# A nanobody against a DUF2513 domain-containing protein

A tryptophan near the N-terminus is the landmark of this site on a DUF2513 domain-containing protein from the Pseudomonas aeruginosa group. Around it lie helical leucines and alanines, bordered by arginines and polar loop residues.

Target sequence: MKRDWGLIRDLLEHLESLDFGQHWEARELPGHSREVVAYHLQLLSQAALIAGSLQHSWTGQEQWVAHHLTLAGHDLLDRLRQEPVAAAVPVRKRA

Starting nanobody (VHH) sequence: DVQLQASGGGSVQAGGSLRLSCVASQNLSDNTLLGWYRQVPGSQRERVALYVRGLAGSAGSVEGRFTISRDNAKNSIYLQMNNLKPEDSAVYYCRAQDSNDYWGQGTQVTVSS

In silico complex, binder last:
Amino acid sequence: MKRDWGLIRDLLEHLESLDFGQHWEARELPGHSREVVAYHLQLLSQAALIAGSLQHSWTGQEQWVAHHLTLAGHDLLDRLRQEPVAAAVPVRKRA
Amino acid sequence: DVQLQASGGGSVQAGGSLRLSCVASQNLSDNTLLGWYRQVPGSQRERVALYVRGLAGSAGSVEGRFTISRDNAKNSIYLQMNNLKPEDSAVYYCRAQDSNDYWGQGTQVTVSS
Repeated sequence: MKRDWGLIRDLLEHLESLDFGQHWEARELPGHSREVVAYHLQLLSQAALIAGSLQHSWTGQEQWVAHHLTLAGHDLLDRLRQEPVAAAVPVRKRA
Repeated sequence: DVQLQASGGGSVQAGGSLRLSCVASQNLSDNTLLGWYRQVPGSQRERVALYVRGLAGSAGSVEGRFTISRDNAKNSIYLQMNNLKPEDSAVYYCRAQDSNDYWGQGTQVTVSS
């Protein structure tokens, strides 16, 4: 499965919007299957950008459940929101 | 102040490969968002790849042909570009984002058909 930074940003925004104590279960999103979404949540957790885990329902189905962004996850989202400001070529004449 | 020095550009036939390098003047934190962008004259810079904390990915527009990587020992990030197409011709810039926003000077990639 390919990594999709647009989806990653969307997932970080979803988790940022959660109130304390809420969680987010992997589900289909526009353009992305539930399996692709769960894969990206797993990647974010492996990179320590979110807190969450793969859980089993009482019926034995696996479901990825995310709880919150880590501090690094918040910082990443802030940096993803920084647009390339009108500096097609940075004018840096000195250090 | 961190300075980023980009290199590795050049001319190549369609279907060829290039590896771009970007060397940072100082160590960058694992939390620094690293990226490669490209720009053709008259257009905005397009993000083609990002890397942070071991998570690497490329834009859909490059169709999995580009791979970003990092070598912490050399303070370097790389862009491996395979199966190059004429539409990949651009100036390629590396970027490092932490509390500051740093850009490399760019390296030209030209792909002829």

All structures and effects on binding described here came from computation, not experiment. Residues are numbered sequentially along each chain, without an antibody numbering scheme.

In the starting model, the nanobody's CDR2 lay against target W5, CDR1 and CDR3 met target R79, and framework W103 rested on target P84. Each design was made from, and compared with, the best so far, called the reference. Mutations always refer to the nanobody.

## CDR2 and the target's N-terminal end

The first design was L55W/A56R/D101G. L55 had packed against target W5, I8 and L43, the A56 backbone had hydrogen-bonded to target R3, and D101 had made no stable contact. The modelled interaction got much weaker. No reliable pose emerged; tryptophan may have been too bulky for the leucine's place, though it was not tested alone.

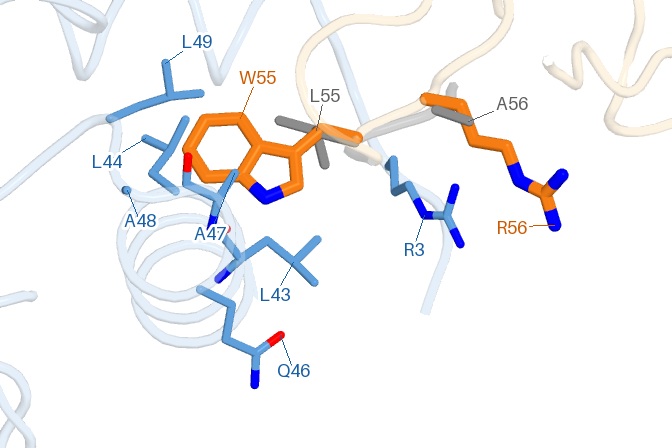
L55W/A56R laid onto the earlier pose near target R3, L43 and A47, with old side chains gray, new ones orange and target residues blue. The close-ups each come from a single predicted structure, whose polar contacts are dashed; the discussion ignores those that don't recur across predictions.

G57S/S58Y/Q97A touched both ends of the interface. The G57 backbone had hydrogen-bonded to target W5, and S58 had grazed target R3 and W5. Q97 had lain against target R79, hydrogen-bonding to its backbone and to target Q82. A large predicted loss followed. The nanobody could not be placed with confidence, perhaps partly because alanine cannot make glutamine's side-chain bonds.

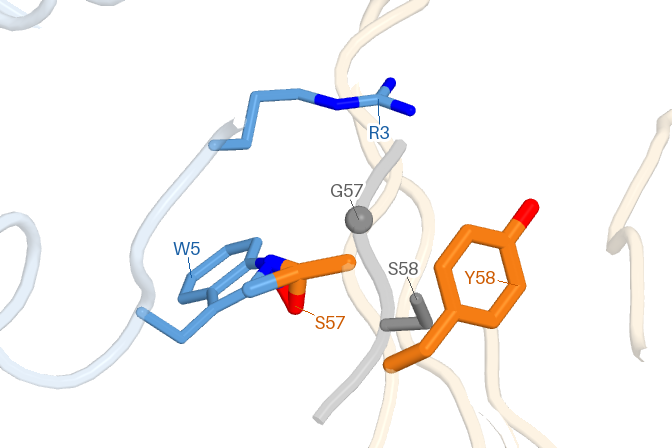
G57S/S58Y beside target R3 and W5.

G57R alone put a long, charged side chain on the glycine whose backbone bonded to target W5. It was predicted to weaken binding. The arginine kept that bond and packed against target R3, D4 and W5, so the contacts did not explain the loss.

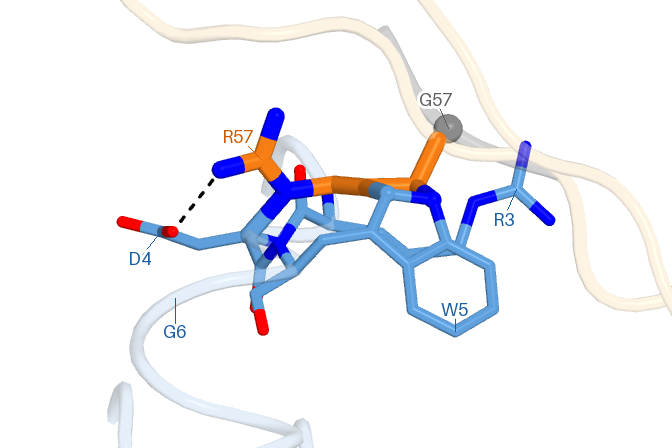
G57R with target R3, D4 and W5.

L33Q/L50Y/L55Y replaced three leucines. L33 had rested on target L76, R79 and L80, L50 on target W5, and L55 on target W5, I8 and L43. Together the mutations were expected to reduce affinity sharply. The pose became uncertain, plausibly because polar or larger side chains fitted these greasy surfaces poorly.

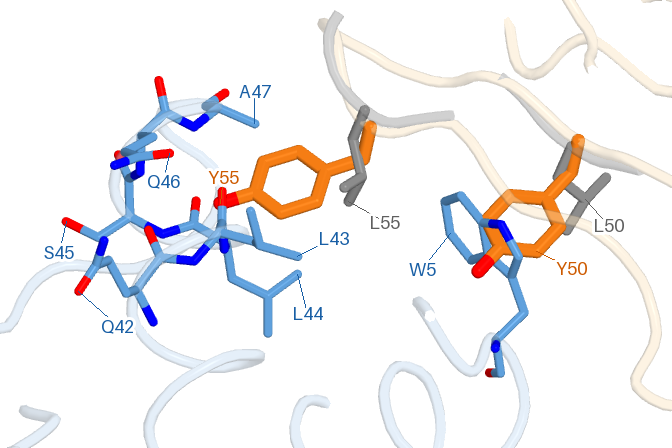
L50Y/L55Y laid onto the earlier pose near target W5, L43 and A47.

Y51D/R53L/G57A stayed within CDR2. Y51 had only brushed target W5, to which the G57 backbone bonded. R53 had hydrogen-bonded to the backbone of target A47 and packed against target L49 and A72. This design was expected to hurt badly. It gave no dependable pose, and leucine's inability to replace arginine's hydrogen bond was one possible cause.

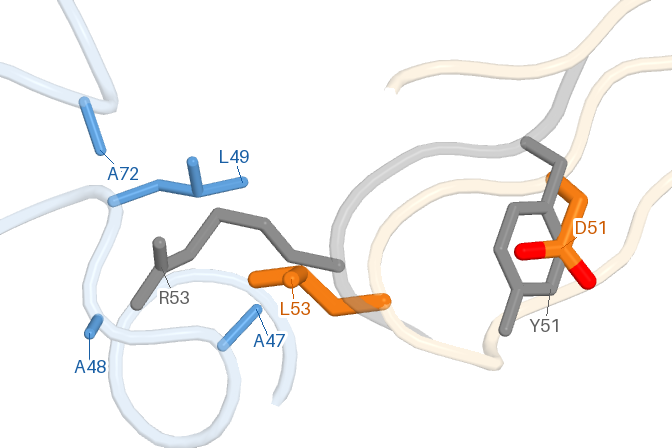
Y51D/R53L, with target A47, L49 and A72 drawn.

## CDR1, CDR3 and target R79

In L28F/N31T/Q97F, L28 had lacked a lasting contact, the N31 backbone had bonded to target R79, and Q97 had bonded to target R79 and Q82. The result was a large predicted loss. With no trustworthy pose, the design could not show which mutation mattered.

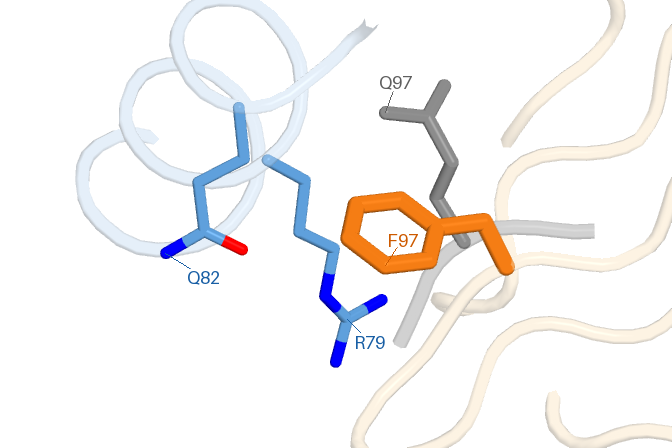
Q97F beside target R79 and Q82.

Q97F was then made by itself, removing the amide that had reached target Q82 and the R79 backbone. The modelled interaction again became far weaker, and no convincing pose was found. This mutation was therefore enough to cause such a loss, probably because a phenyl ring adds bulk and cannot form those hydrogen bonds.

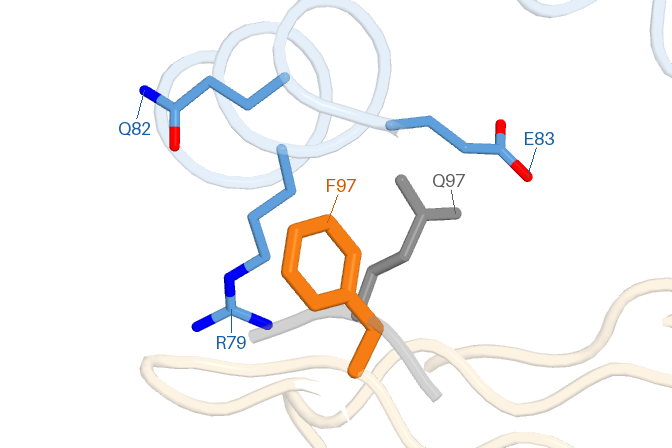
The single mutation Q97F near target R79, Q82 and E83.

N31F changed the CDR1 residue whose backbone had bonded to target R79. It was predicted to weaken binding greatly, and left the pose unresolved. A backbone bond does not itself require asparagine, so the ring may have crowded the interface or altered the loop's shape.

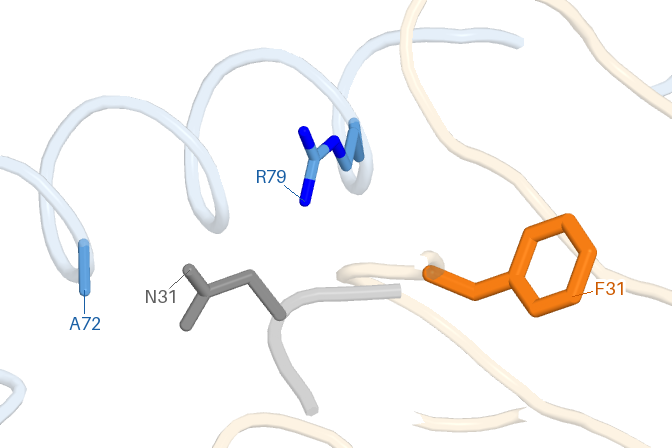
N31F laid onto the earlier pose near target A72 and R79.

## The surface around target W5

L55V shortened the side chain that had packed against target W5, I8 and L43. Affinity was expected to fall. No reliable pose was obtained, but valine is also hydrophobic, which suggested that leucine's reach and shape mattered here.

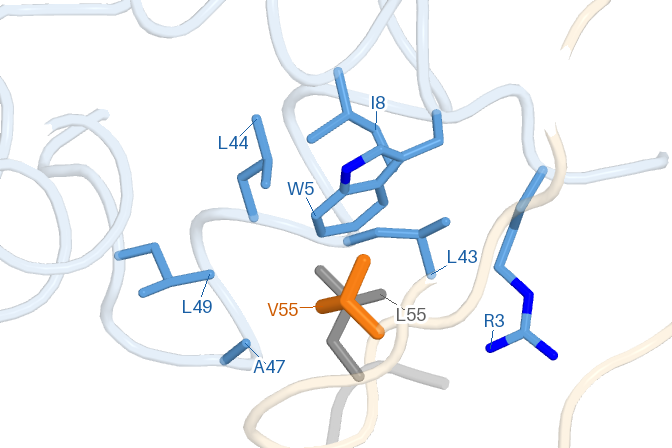
L55V among target W5, I8, L43 and L44.

L50S put a small polar residue where leucine had leaned on target W5. Predicted binding was essentially unchanged, and the starting design remained the reference. The serine both packed against W5 and hydrogen-bonded to it, while nanobody S58 gained a backbone-to-backbone bond with W5. These bonds may have offset the smaller hydrophobic surface.

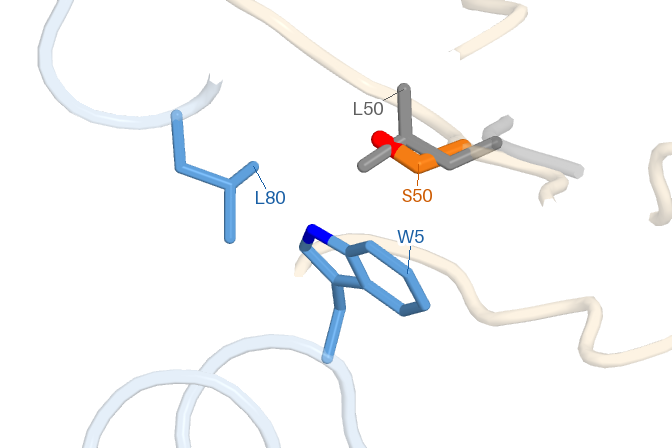
L50S with target W5 and L80.

L33F/R53Y/S99I altered all three CDRs. L33 had packed against target L76, R79 and L80, R53 had bonded to the target A47 backbone, and S99 had skimmed target R79. The combination was expected to reduce affinity severely. Its placement was uncertain, and either new ring might have been hard to accommodate.

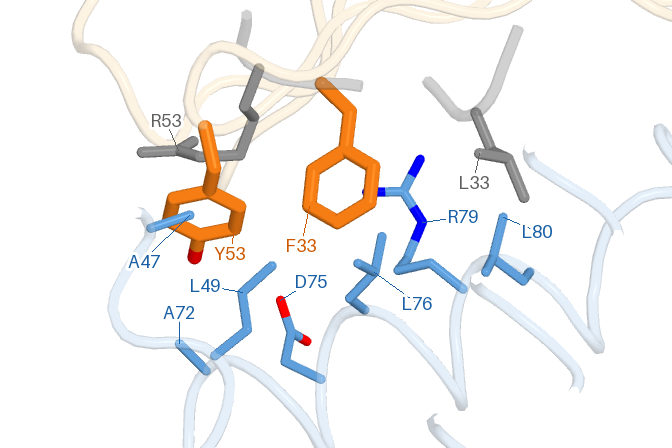
L33F/R53Y facing target A47, L49, L76, R79 and L80.

L50M/A56G/G57V changed the L50 contact with target W5 and the two residues whose backbones had bonded to target R3 and W5, respectively. The modelled interaction got much stronger, and this design became the reference. M50 still packed against W5, and G56 kept the bond to R3. V57 packed against target R3, W5 and I8 in place of glycine's backbone bond. Nanobody R47 also came to rest on W5, while L55 lost its contact with it. Fuller packing around the tryptophan was a likely reason, though none of the three mutations was isolated.

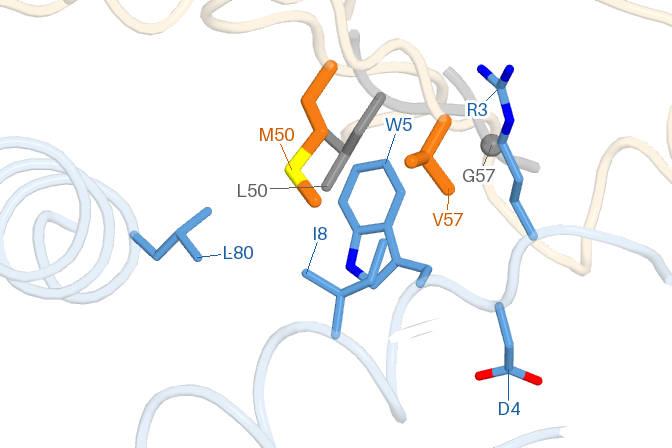
L50M/G57V around target R3, W5 and I8.

## The helical face and its edges

V52A/S58D/S99D was built on the new reference. V52 had packed against target L76, while S58 and S99 had only grazed target W5 and R79, respectively. A large predicted loss resulted, with no settled pose. Reduced hydrophobic packing, the added negative charges or both could have been responsible.

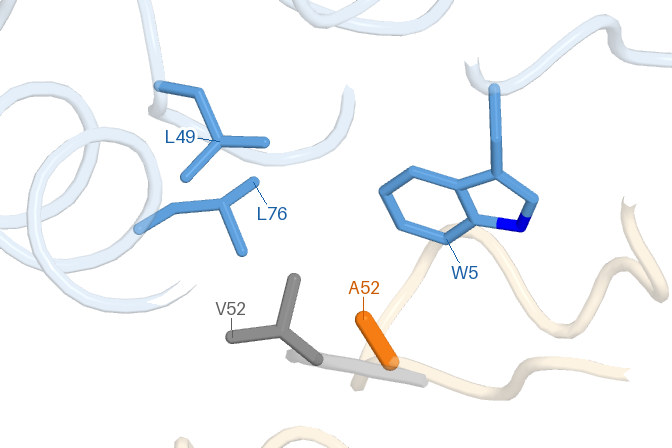
V52A near target W5, L49 and L76.

In R53G/G56Q/D98K, R53 had bonded to the target A47 backbone, the G56 backbone had bonded to target R3, and D98 had barely reached target R79. The design was predicted to weaken binding considerably. The pose shifted, and G53 merely brushed target Q46 and A47. Q56 kept the backbone bond and packed against R3, and the K98 backbone bonded to R79. However, nanobody L33 left target L80, and Q97 lost its bonds to target R79 and Q82. The new contacts apparently could not make up for the lost anchors.

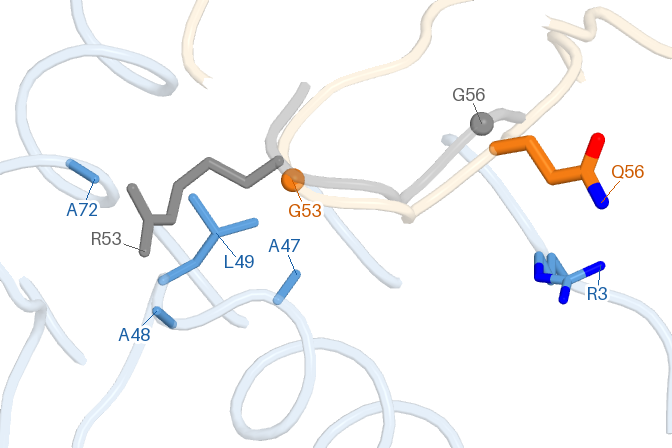
R53G/G56Q with target R3, A47 and L49.

T32I/M50F/Q97D replaced a threonine that had skimmed target R79, the methionine on target W5, and the glutamine bonded to target R79 and Q82. It was expected to hurt substantially, and no credible pose appeared. Aspartate is shorter than glutamine and cannot donate a hydrogen bond, which may have contributed, as may the rigid ring at position 50.

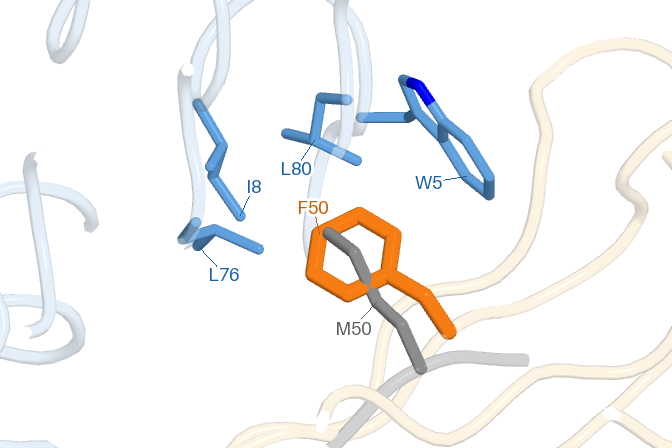
M50F among target W5, I8, L76 and L80.

R53Y alone exchanged the arginine that had bonded to the target A47 backbone. The modelled interaction got far weaker, and the pose could not be established. Tyrosine probably could not reproduce the reach and bonding geometry of arginine, consistent with the losses in the leucine- and glycine-containing designs.

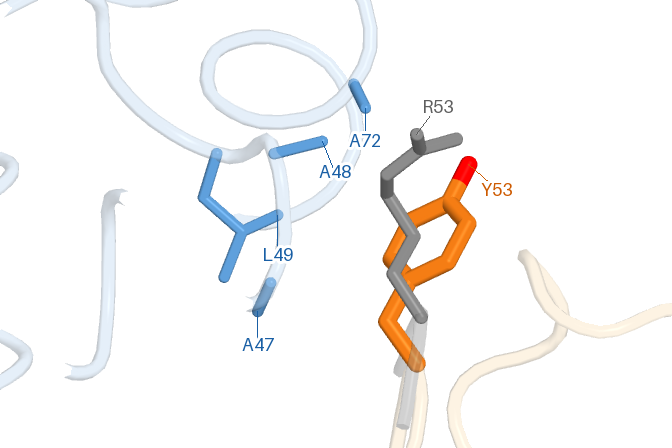
R53Y beside target A47, L49 and A72.

## The flanks at target R3 and L76

G56R added a side chain to the residue whose backbone had bonded to target R3. It was expected to enhance affinity and was carried forward as the reference. R56 kept the bond but brought its positive charge close to that of R3, and nanobody V57 lost contact with target I8. These contacts did not account for the gain; replacing a flexible glycine may have steadied the loop.

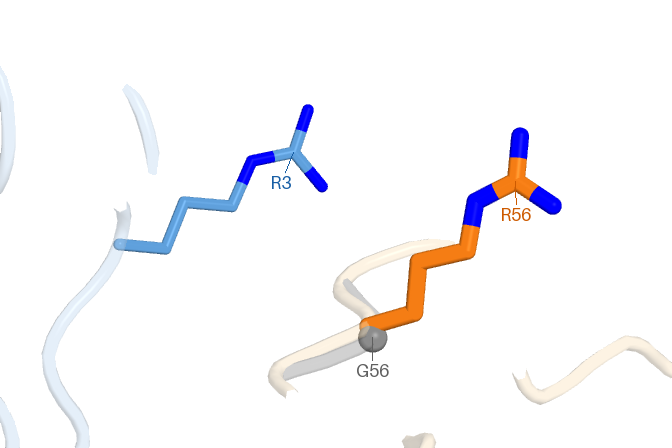
G56R next to target R3.

L33F/V57I/D98S enlarged two packing residues and removed a charge. L33 had rested on target L76, R79 and L80, V57 on target R3, D4 and W5, and D98 had lightly touched target R79. The outcome was a large predicted loss, without a reliable pose. Crowding was a possible cause, but L33F was never tested alone.

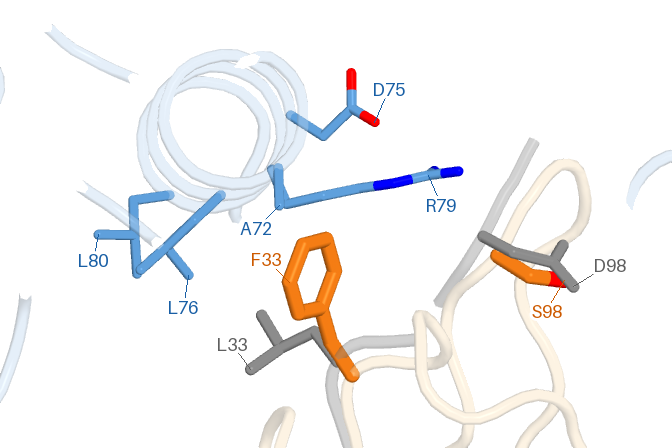
L33F/D98S near target L76, R79 and L80.

## The interface as a whole

The best design carried L50M/A56R/G57V relative to the start, with position 56 having passed through glycine. Its predicted binding was much stronger than that of the starting nanobody, and its modelled interface was moderately confident.

Final sequence: DVQLQASGGGSVQAGGSLRLSCVASQNLSDNTLLGWYRQVPGSQRERVAMYVRGLRVSAGSVEGRFTISRDNAKNSIYLQMNNLKPEDSAVYYCRAQDSNDYWGQGTQVTVSS

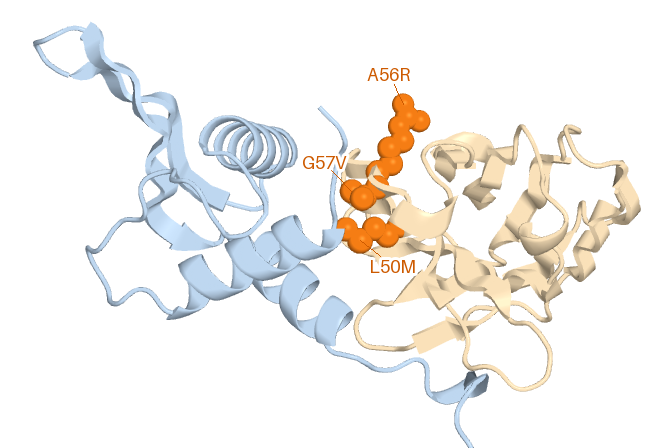
The final complex, with the target pale blue, the nanobody pale orange and side chains that differ from the start as orange spheres.

The predictions favored close packing around target W5, supplied by nanobody R47, M50, V57 and A59. Methionine at 50 and valine at 57 were supported as part of a combination, and serine was tolerated at 50 in the starting design. Position 56 bonded to target R3 through its backbone, and arginine was preferred there to glycine despite the nearby like charge.

On the target's helices, the models favored aliphatic side chains: nanobody L55 on target L43, V52 on target L76, and L33 across target L76, R79 and L80. Framework Y37 and W103 covered target P84. The polar anchors called for long hydrogen-bond donors, with nanobody R53 reaching the target A47 backbone and Q97 reaching target Q82 and the R79 backbone.

Single mutations argued against phenylalanine at nanobody positions 31 and 97, tyrosine at 53, valine at 55 and arginine at 57. Aromatic rings at 33, 50 and 55 were also associated with predicted losses, but only alongside other mutations, so that warning was less certain.